Interviewer: What surface does this nanobody cover?

Designer: A mostly helical face of a DUF86 domain-containing protein from Methanoregula. Every structure and binding outcome here is a computed prediction, not a measurement.

Interviewer: The target sequence is: MHRTTLQFLDDILESIANIEEDTSGITFEDFSKDRRRRDAVIRNFQVIGEAIKNLPMDLKERYPGTDWKKIAGFRDVLTHVYFGIKYSILWDNATNNLPDLKRAIAKILKEETRRERSPAK

The starting nanobody, numbered sequentially rather than by an antibody scheme, is: EVQLVESGGGVVQPGRSLRLSCAASGFTISSYSMHWVRQAPGKGLEWIGNINSKGTIYYNPSLKSLVTISRDDSTNTLYLQMNSLRAEDTAIYYCARVISFFYYEIYWGKGTLVTVSS

The two are predicted to dock like this:
């Protein structure tokens, strides 16, 4: 396992934390009216997607419970969603789906760190 | 088979209220994000709001004071209550099932026409 793989997993967690900061303590109405905040959340989903694209295929095959393809493509999906529904989809993923991703990536980072320190013989 | 059938449209006078229904079959509406969207003549789609699988309701901020979304899980039916209707509310109203888990797929209903006219 390269150190760059562990760095990408950590980048995902950092971007999730940034999204949590930008969605915590506000309503959907507040979010819908705040262009800077919306753009920051979209940018962090883009970072998550790019980091996932740089993860090794064998890692992704070890953790099939995470839908790597859909998550990595989410930024591209957002560019094709018409304006009126886009922020509902963005908010729903940030507040309802991201916690599960956070738990999965945190678990994967822990496991892959252990594998690096205890390589198979 | 998945089906979404809207009803309750028609001609109404300005200032009146109207409730639209969306009967769903082939799936359980409480398991998805269910949306209302409208299209006025010659215009693009306008998102009205949704109710997600956790029962949380979100509205287009420009329409929030005029509309109410609800869901009856026992009849698998989505509702849109519209109040103080104006001529600009004339549109085809669609319900939609949206799959949005880091993805976007939408199943449209057939639509129901609402005409607000004196």
């Amino acid at each position: 396992m390269h150190r760059t793989t562990l760095q990408f997993l950590d980048d995902i967690l950092e971007s999730i934390a940034n999204i949590e900061e930008d969605t915590s303590g506000i309503t959907f109405e507040d979010f819908s009216k705040d262009r800077r905040r919306r753009d920051a959340v979209i940018r962090n989903f883009q970072v998550i997607g790019e980091a996932i694209k740089n993860l090794p295929m064998d890692l992704k095959e070890r953790y099939p419970g995470t839908d790597w393809k859909k998550i990595a493509g989410f930024r591209d999906v957002l560019t094709h969603v018409y304006f009126g529904i886009k922020y509902s989809i963005l908010w729903d993923n940030a507040t309802n789906n991201l916690p599960d991703l956070k738990r999965a990536i945190a678990k994967i980072l822990k496991e892959e760190t252990r594998r690096e320190r205890s390589p198979a013989k | 088979e998945v089906q979404l059938v809207e009803s309750g449209g028609g001609v109404v006078q300005p200032g009146r209220s109207l409730r639209l229904s969306c009967a769903a079959s082939g799936f359980t509406i409480s398991s998805y994000s269910m949306h209302w969207v409208r299209q006025a003549p010659g215009k693009g789609l306008e998102w009205i709001g949704n109710i997600n699988s956790k029962g949380t309701i979100y509205y287009n901020p420009s329409l929030k004071s005029l509309v109410t979304i609800s869901r009856d899980d026992s009849t698998n039916t989505l509702y849109l209550q519209m109040n103080s209707l104006r001529a600009e509310d004339t549109a085809i109203y669609y319900c939609a099932r949206v799959i949005s888990f880091f993805y976007y797929e939408i199943y449209w209903g057939k639509g129901t026409l609402v005409t607000v006219s004196s």

Each step is compared with the parent sequence, the best design so far. Binder Asn50, in CDR2, grazes target Ser88. True or false: N50F changes binding very little.

Designer: True, as predicted, so the parent stays. Phe50 rests against target Ser88 and Asp92, but these polar neighbours probably offer a hydrophobic ring little.

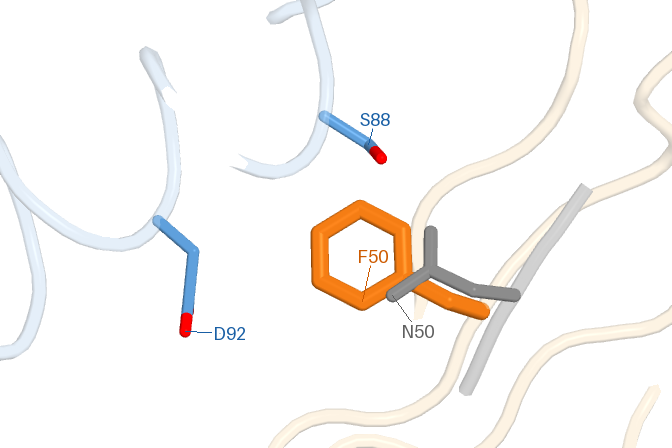
N50F beside target Ser88 and Asp92, with the old side chain gray, the new one orange and target residues blue. In every panel, a dashed line is a polar contact in that particular model; the description keeps to bonds found in a majority of the models.

Interviewer: Binder Tyr58, in CDR2, lies against target Phe28 and Trp91 and hydrogen-bonds to the latter. Does Y58G bind more tightly or more loosely?

Designer: More loosely, in the prediction, so Tyr58 stays. Glycine keeps only a faint contact with target Phe28, and the lost aromatic packing is the likely cost.

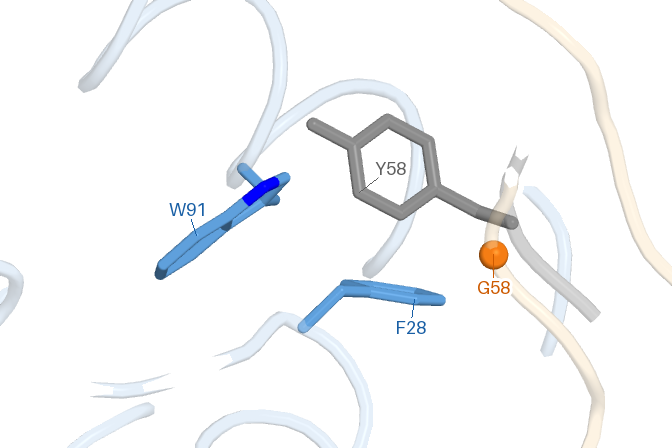
Y58G with target Phe28 and Trp91.

Interviewer: Binder Asn52, in CDR2, hydrogen-bonds to target Asp92. In CDR3, Phe102 sits among target Phe45, Lys70, Ile71, Phe74, Asn93, Asn97 and Leu98, with a backbone hydrogen bond to Asn93. Does N52S with F102L make a better binder?

Designer: No, it is predicted to be poorer, and neither is kept. Ser52 hardly reaches target Asp92, and Leu102 retains only target Phe45, Ile71 and Asn93. Both hydrogen bonds disappear, so either substitution could be responsible.

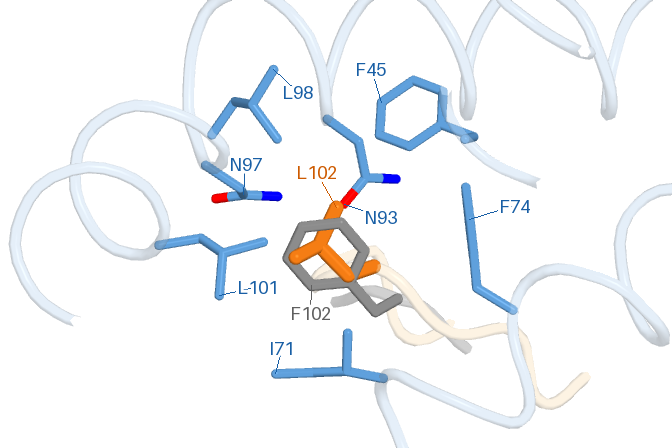
F102L among target Phe45, Ile71, Phe74 and Asn93.

Interviewer: Binder Phe101, in CDR3, leans on target Asn97. What does F101H do to complex formation?

Designer: It is predicted to favour it, and His101 joins the parent sequence. Histidine touches the same residue, so the contacts don't explain the gain, though a polar ring may better suit that amide.

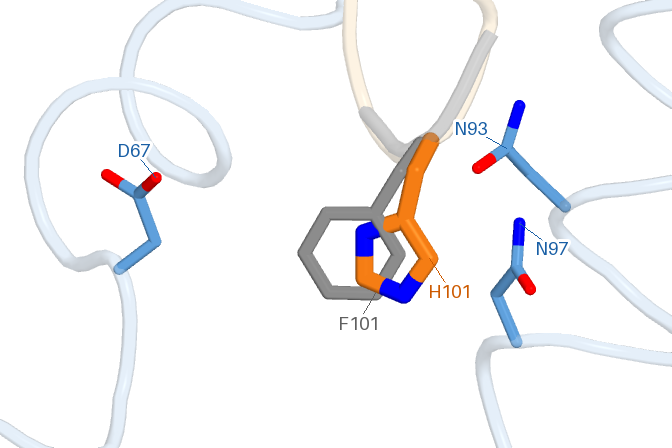
F101H near target Asp67, Asn93 and Asn97.

Interviewer: Binder Tyr104, in CDR3, contacts target Val77, Val81 and Ile89. True or false: Y104F makes little difference.

Designer: False; predicted binding improves, and Phe104 is carried forward. It lies against target Val81, Ile85 and Ile89. This hydrophobic patch probably offers little compensation for taking tyrosine's hydroxyl out of water.

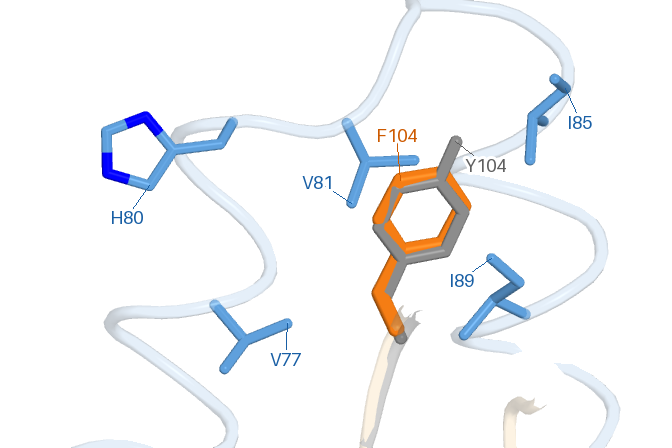
Y104F with target Val77, Val81, Ile85 and Ile89.

Interviewer: Binder His101 touches target Asn97. Is binding tighter or looser with the reversal, H101F?

Designer: Looser, as modelled, so His101 stays. Phenylalanine still meets target Asn97, and the preference for histidine holds with either tyrosine or phenylalanine at binder position 104.

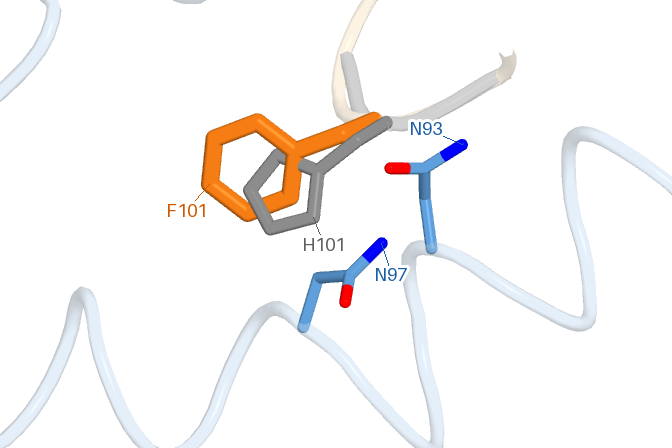
H101F beside target Asn93 and Asn97.

Interviewer: Binder Tyr58 rests on target Phe28 and Trp91. Is the Y58W version a better binder?

Designer: No, they are predicted to be on par, and the parent stands. Trp58 keeps both contacts and adds target Asp92, which suggests that tyrosine already supplies the useful packing.

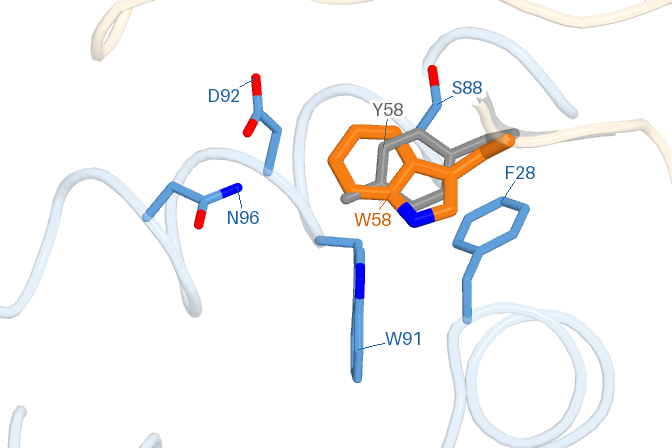
Y58W with target Phe28, Trp91 and Asp92.

Interviewer: In the binder's CDR3, Tyr103 touches target Lys70, while Phe104 meets target Val81, Ile85 and Ile89. Predict how Y103T with F104I affects complex formation.

Designer: It is predicted to be favoured, and both enter the parent sequence. Thr103 only brushes target Phe74, Val77 and Ile89, while Ile104 nestles against target Val77, Val81, Lys86 and Ile89. Binder framework residues Val37, Leu45 and Trp47 gain target Phe83, with Leu45 leaving target Tyr82. Smaller side chains may let the framework settle differently, but neither substitution can take the credit alone.

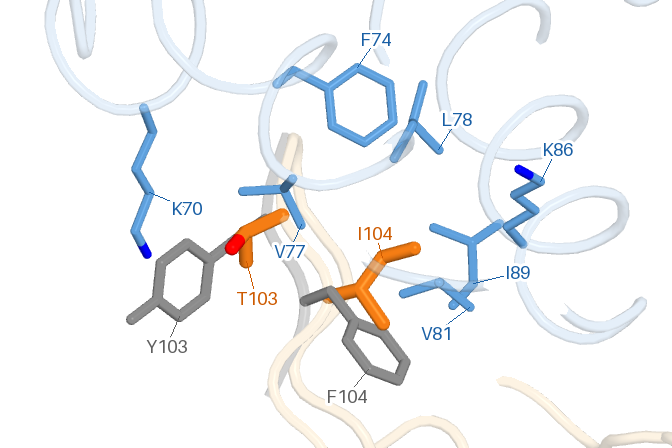
Y103T and F104I among target Lys70, Phe74, Val77, Val81, Lys86 and Ile89.

Interviewer: Binder Phe102 occupies the pocket lined by target Phe45, Ile71, Phe74 and Leu98. True or false: F102V hardly changes binding.

Designer: False; predicted binding deteriorates sharply, so Phe102 stays. The binder shifts, Val102 touches only target Lys69, and the framework contacts just gained with target Phe83 are lost. Valine is probably too short to anchor the loop.

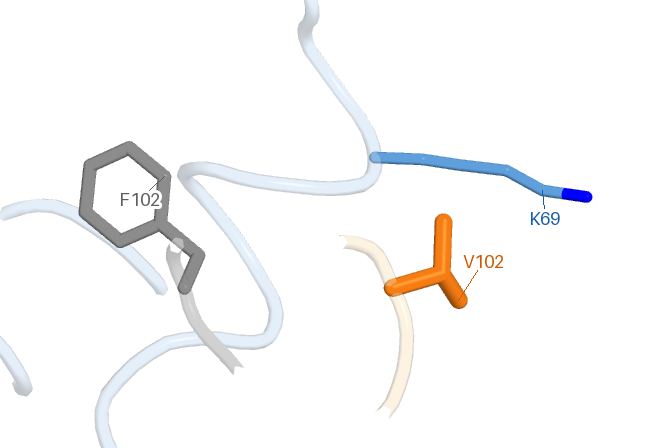
F102V near target Lys69, with the old binder laid onto the new pose.

Interviewer: And F102L alone, replacing the ring in that same pocket: tighter or looser?

Designer: Far looser, by prediction, and it is dropped. Leu102 keeps the backbone hydrogen bond to target Asn93 but packs against only that residue and Ile71. Being hydrophobic is apparently not enough.

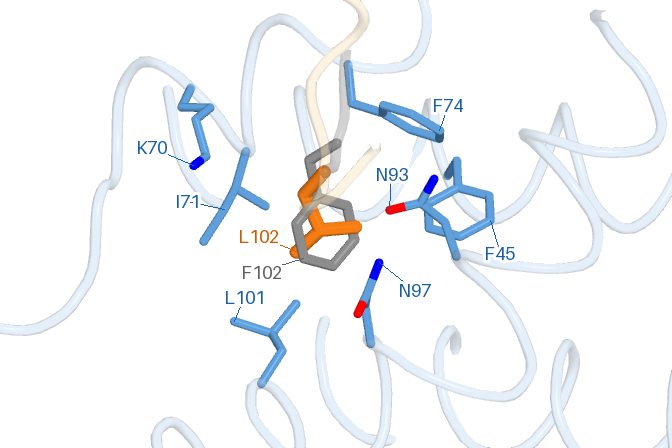
F102L with target Phe45, Ile71, Phe74 and Asn93.

Interviewer: Does F102M, putting a flexible side chain among those pocket residues, give a better binder?

Designer: No, a much poorer one is predicted, and the parent stands. Met102 keeps the ring's partners except target Phe74, while framework contacts with target Phe83 are lost. The pocket seems to need a broad, rigid shape that methionine cannot supply.

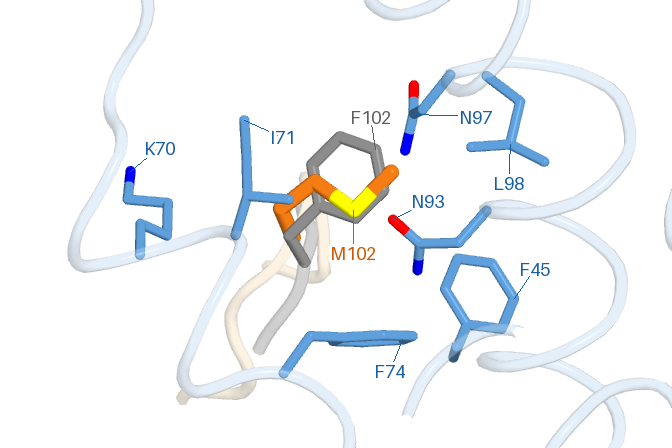
F102M among target Phe45, Ile71, Phe74, Asn93 and Leu98.

Interviewer: Binder Asn50 grazes target Ser88, and binder Tyr58 contacts target Phe28 and Trp91. What do N50S and Y58R together do to complex formation?

Designer: They are predicted to disfavour it, so neither is kept. Ser50 still grazes target Ser88. Arg58 keeps both aromatic partners and forms a salt bridge with target Asp92, which loses its hydrogen bond to binder Asn52. The bridge may merely displace a useful interaction, though the two substitutions' effects cannot be separated.

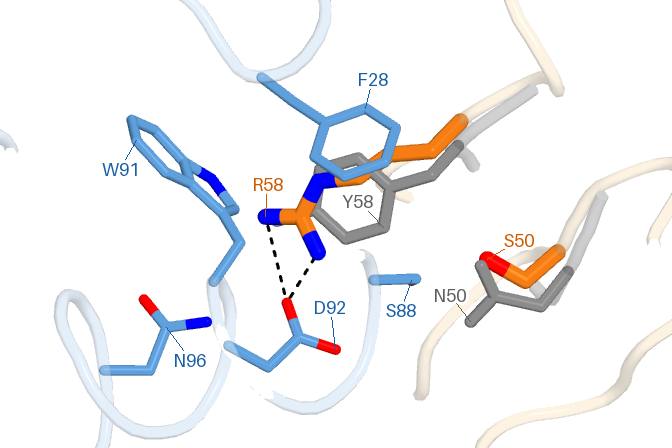
N50S and Y58R with target Phe28, Ser88, Trp91 and Asp92.

Interviewer: Binder Lys54, in CDR2, only just reaches target Asn96. True or false: K54P changes little.

Designer: True; predicted binding is about the same, and Lys54 stays. Proline makes no lasting contact with the target, so this position probably contributes little.

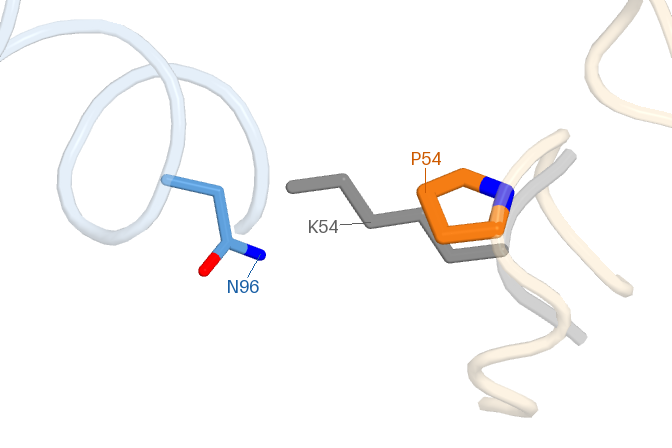
K54P near target Asn96.

Interviewer: Binder Ile104 sits against target Val77, Val81, Lys86 and Ile89. Does I104P tighten or loosen binding?

Designer: It is predicted to loosen it greatly, so Ile104 stays. Proline trades target Lys86 for Phe74, binder His35 loses target Ile85, and binder Val37 and Leu45 lose target Phe83. Its constrained backbone may change how the loop and framework sit.

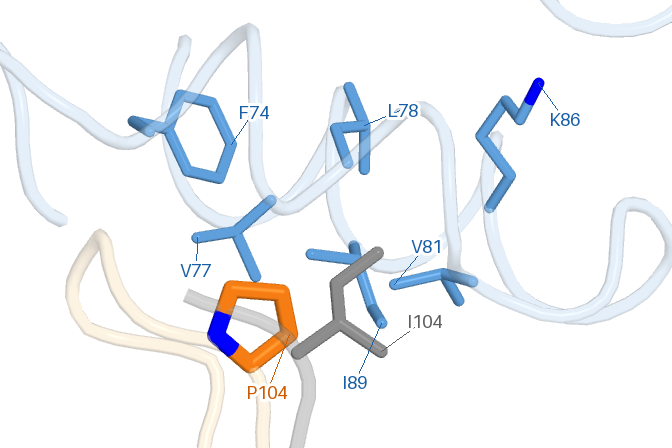
I104P among target Phe74, Val77, Val81, Lys86 and Ile89.

Interviewer: Binder Ser100, in CDR3, touches target Ile89 and has a backbone hydrogen bond to target Asn93. Is the S100F version better?

Designer: No, it is predicted to bind far more poorly, and Ser100 stays. Phe100 contacts target Ile89 and Asp92, the backbone bond moves to target Asn97, and framework contacts with target Phe83 go. The extra bulk probably pushes the loop out of place.

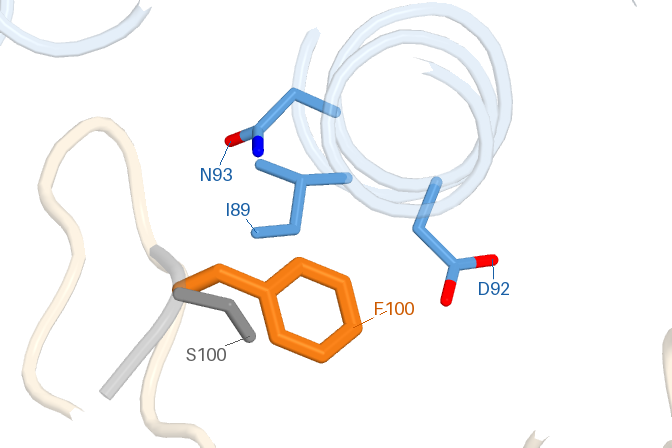
S100F beside target Ile89, Asp92 and Asn93.

Interviewer: Binder Val98, in CDR3, skims target Ile85 and Ile89, while binder Tyr58 lies on target Phe28 and Trp91. Predict the effect of Y58W with V98E.

Designer: Complex formation is predicted to be strongly disfavoured, and the parent stands. No reliable arrangement of the complex emerges, so the new contacts are unknown. Y58W alone is neutral in an earlier parent, which points to Glu98, plausibly because it brings a charge to a hydrophobic patch.

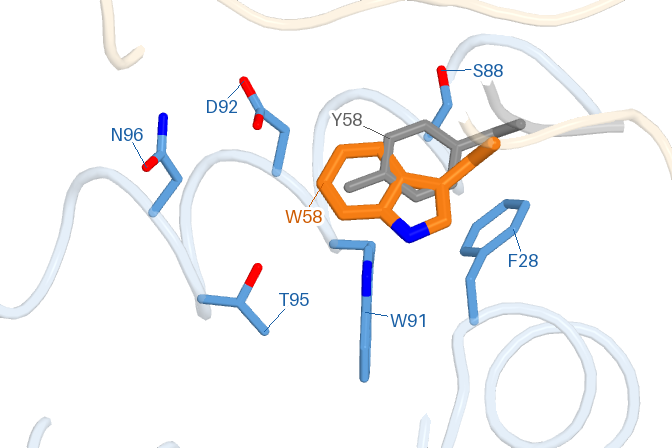
Y58W with target Phe28, Trp91 and Asp92.

Interviewer: Back to binder Phe102, among target Phe45, Ile71, Phe74 and Leu98. True or false: F102D leaves binding much as it is.

Designer: False; predicted binding deteriorates severely, and Phe102 stays. The binder cannot be placed with any certainty. Aspartate would probably leave the pocket underfilled while burying a charge.

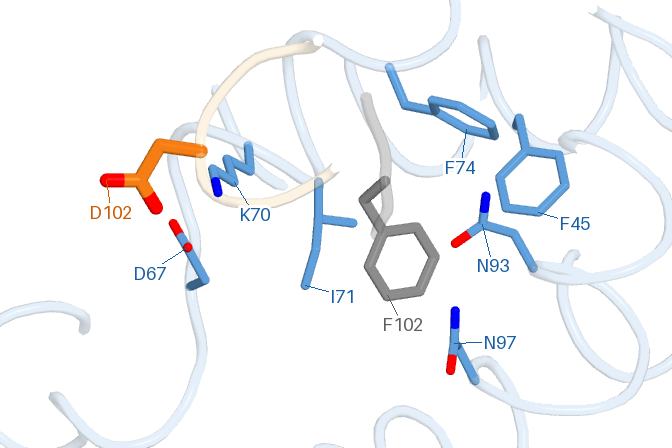
F102D laid onto the earlier design's pose, near target Phe45, Ile71, Phe74 and Asn93.

Interviewer: Binder Ile104 contacts target Val77, Val81, Lys86 and Ile89. Is I104Y tighter or looser?

Designer: Much looser, in the prediction, so isoleucine stays. Tyr104 meets target Val81, Ile85 and Ile89, and framework contacts move from target Phe83 to Tyr82. As with Y104F, the patch seems to disfavour the hydroxyl, and the ring's bulk may add to the cost.

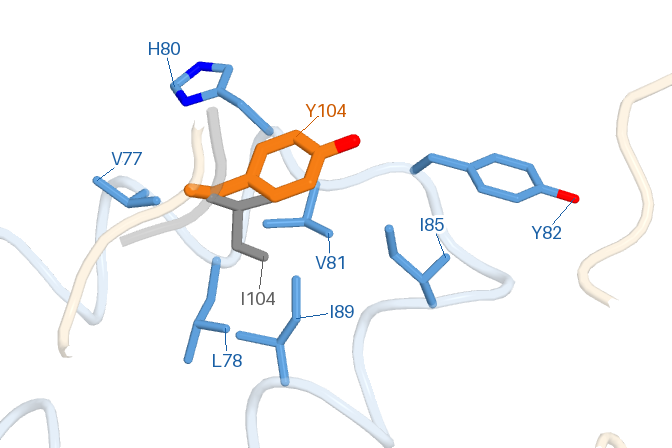
I104Y with target Val81, Tyr82, Ile85 and Ile89.

Interviewer: Binder His35, in CDR1, rests on target Ile85. Does H35L make a better binder?

Designer: No, it is predicted to be poorer, and His35 stays. Leucine keeps that contact, so the cause is unclear locally. Elsewhere, binder Asn50 gains a hydrogen bond to target Ser88, but binder Pro61 loses target Glu29 and Lys33, hinting at a less favourable seating.

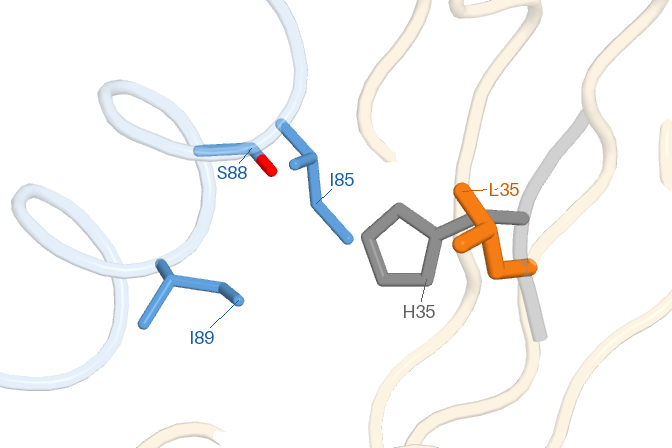
H35L beside target Ile85, Ser88 and Ile89.

Interviewer: Which variant ranks highest overall?

Designer: The one carrying F101H, Y103T and Y104I relative to the start. It is predicted to bind far better than the starting design, with a confidently modelled interface.

Its sequence is: EVQLVESGGGVVQPGRSLRLSCAASGFTISSYSMHWVRQAPGKGLEWIGNINSKGTIYYNPSLKSLVTISRDDSTNTLYLQMNSLRAEDTAIYYCARVISHFTIEIYWGKGTLVTVSS

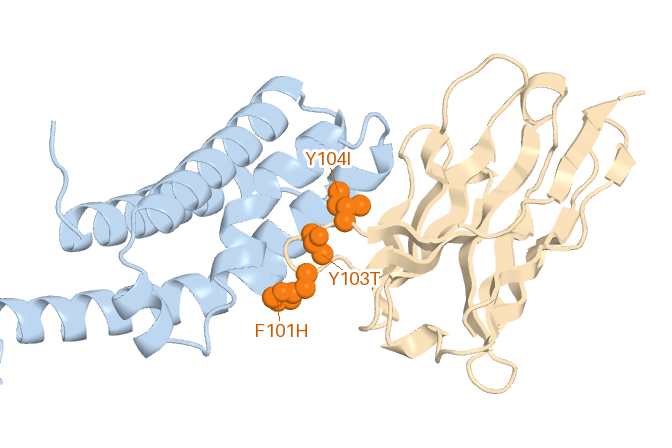
The whole final complex, with the target pale blue, the binder pale orange and the side chains that differ from the start as orange spheres.

Interviewer: What does this target want from a binder?

Designer: The predictions favour two hydrophobic anchors in CDR3. Binder Phe102 fills the pocket around target Phe45, Ile71 and Phe74, and no replacement tried matches it. Position 104 suits a nonpolar side chain against target Val77, Val81 and Ile89, with isoleucine alongside Thr103 ranking best. Nearby in the binder, they favour a small Ser100 and a polar His101.

Outside that loop, they favour an aromatic residue at binder position 58 against target Phe28 and Trp91, and binder His35 on target Ile85. Framework packing around target Phe83 accompanies the best design, while binder positions 50 and 54 each tolerate the single substitution tried.

The predictions argue against aliphatic or charged replacements for binder Phe102, proline or tyrosine at 104, bulk at 100, glycine at 58 and, probably, a negative charge at 98.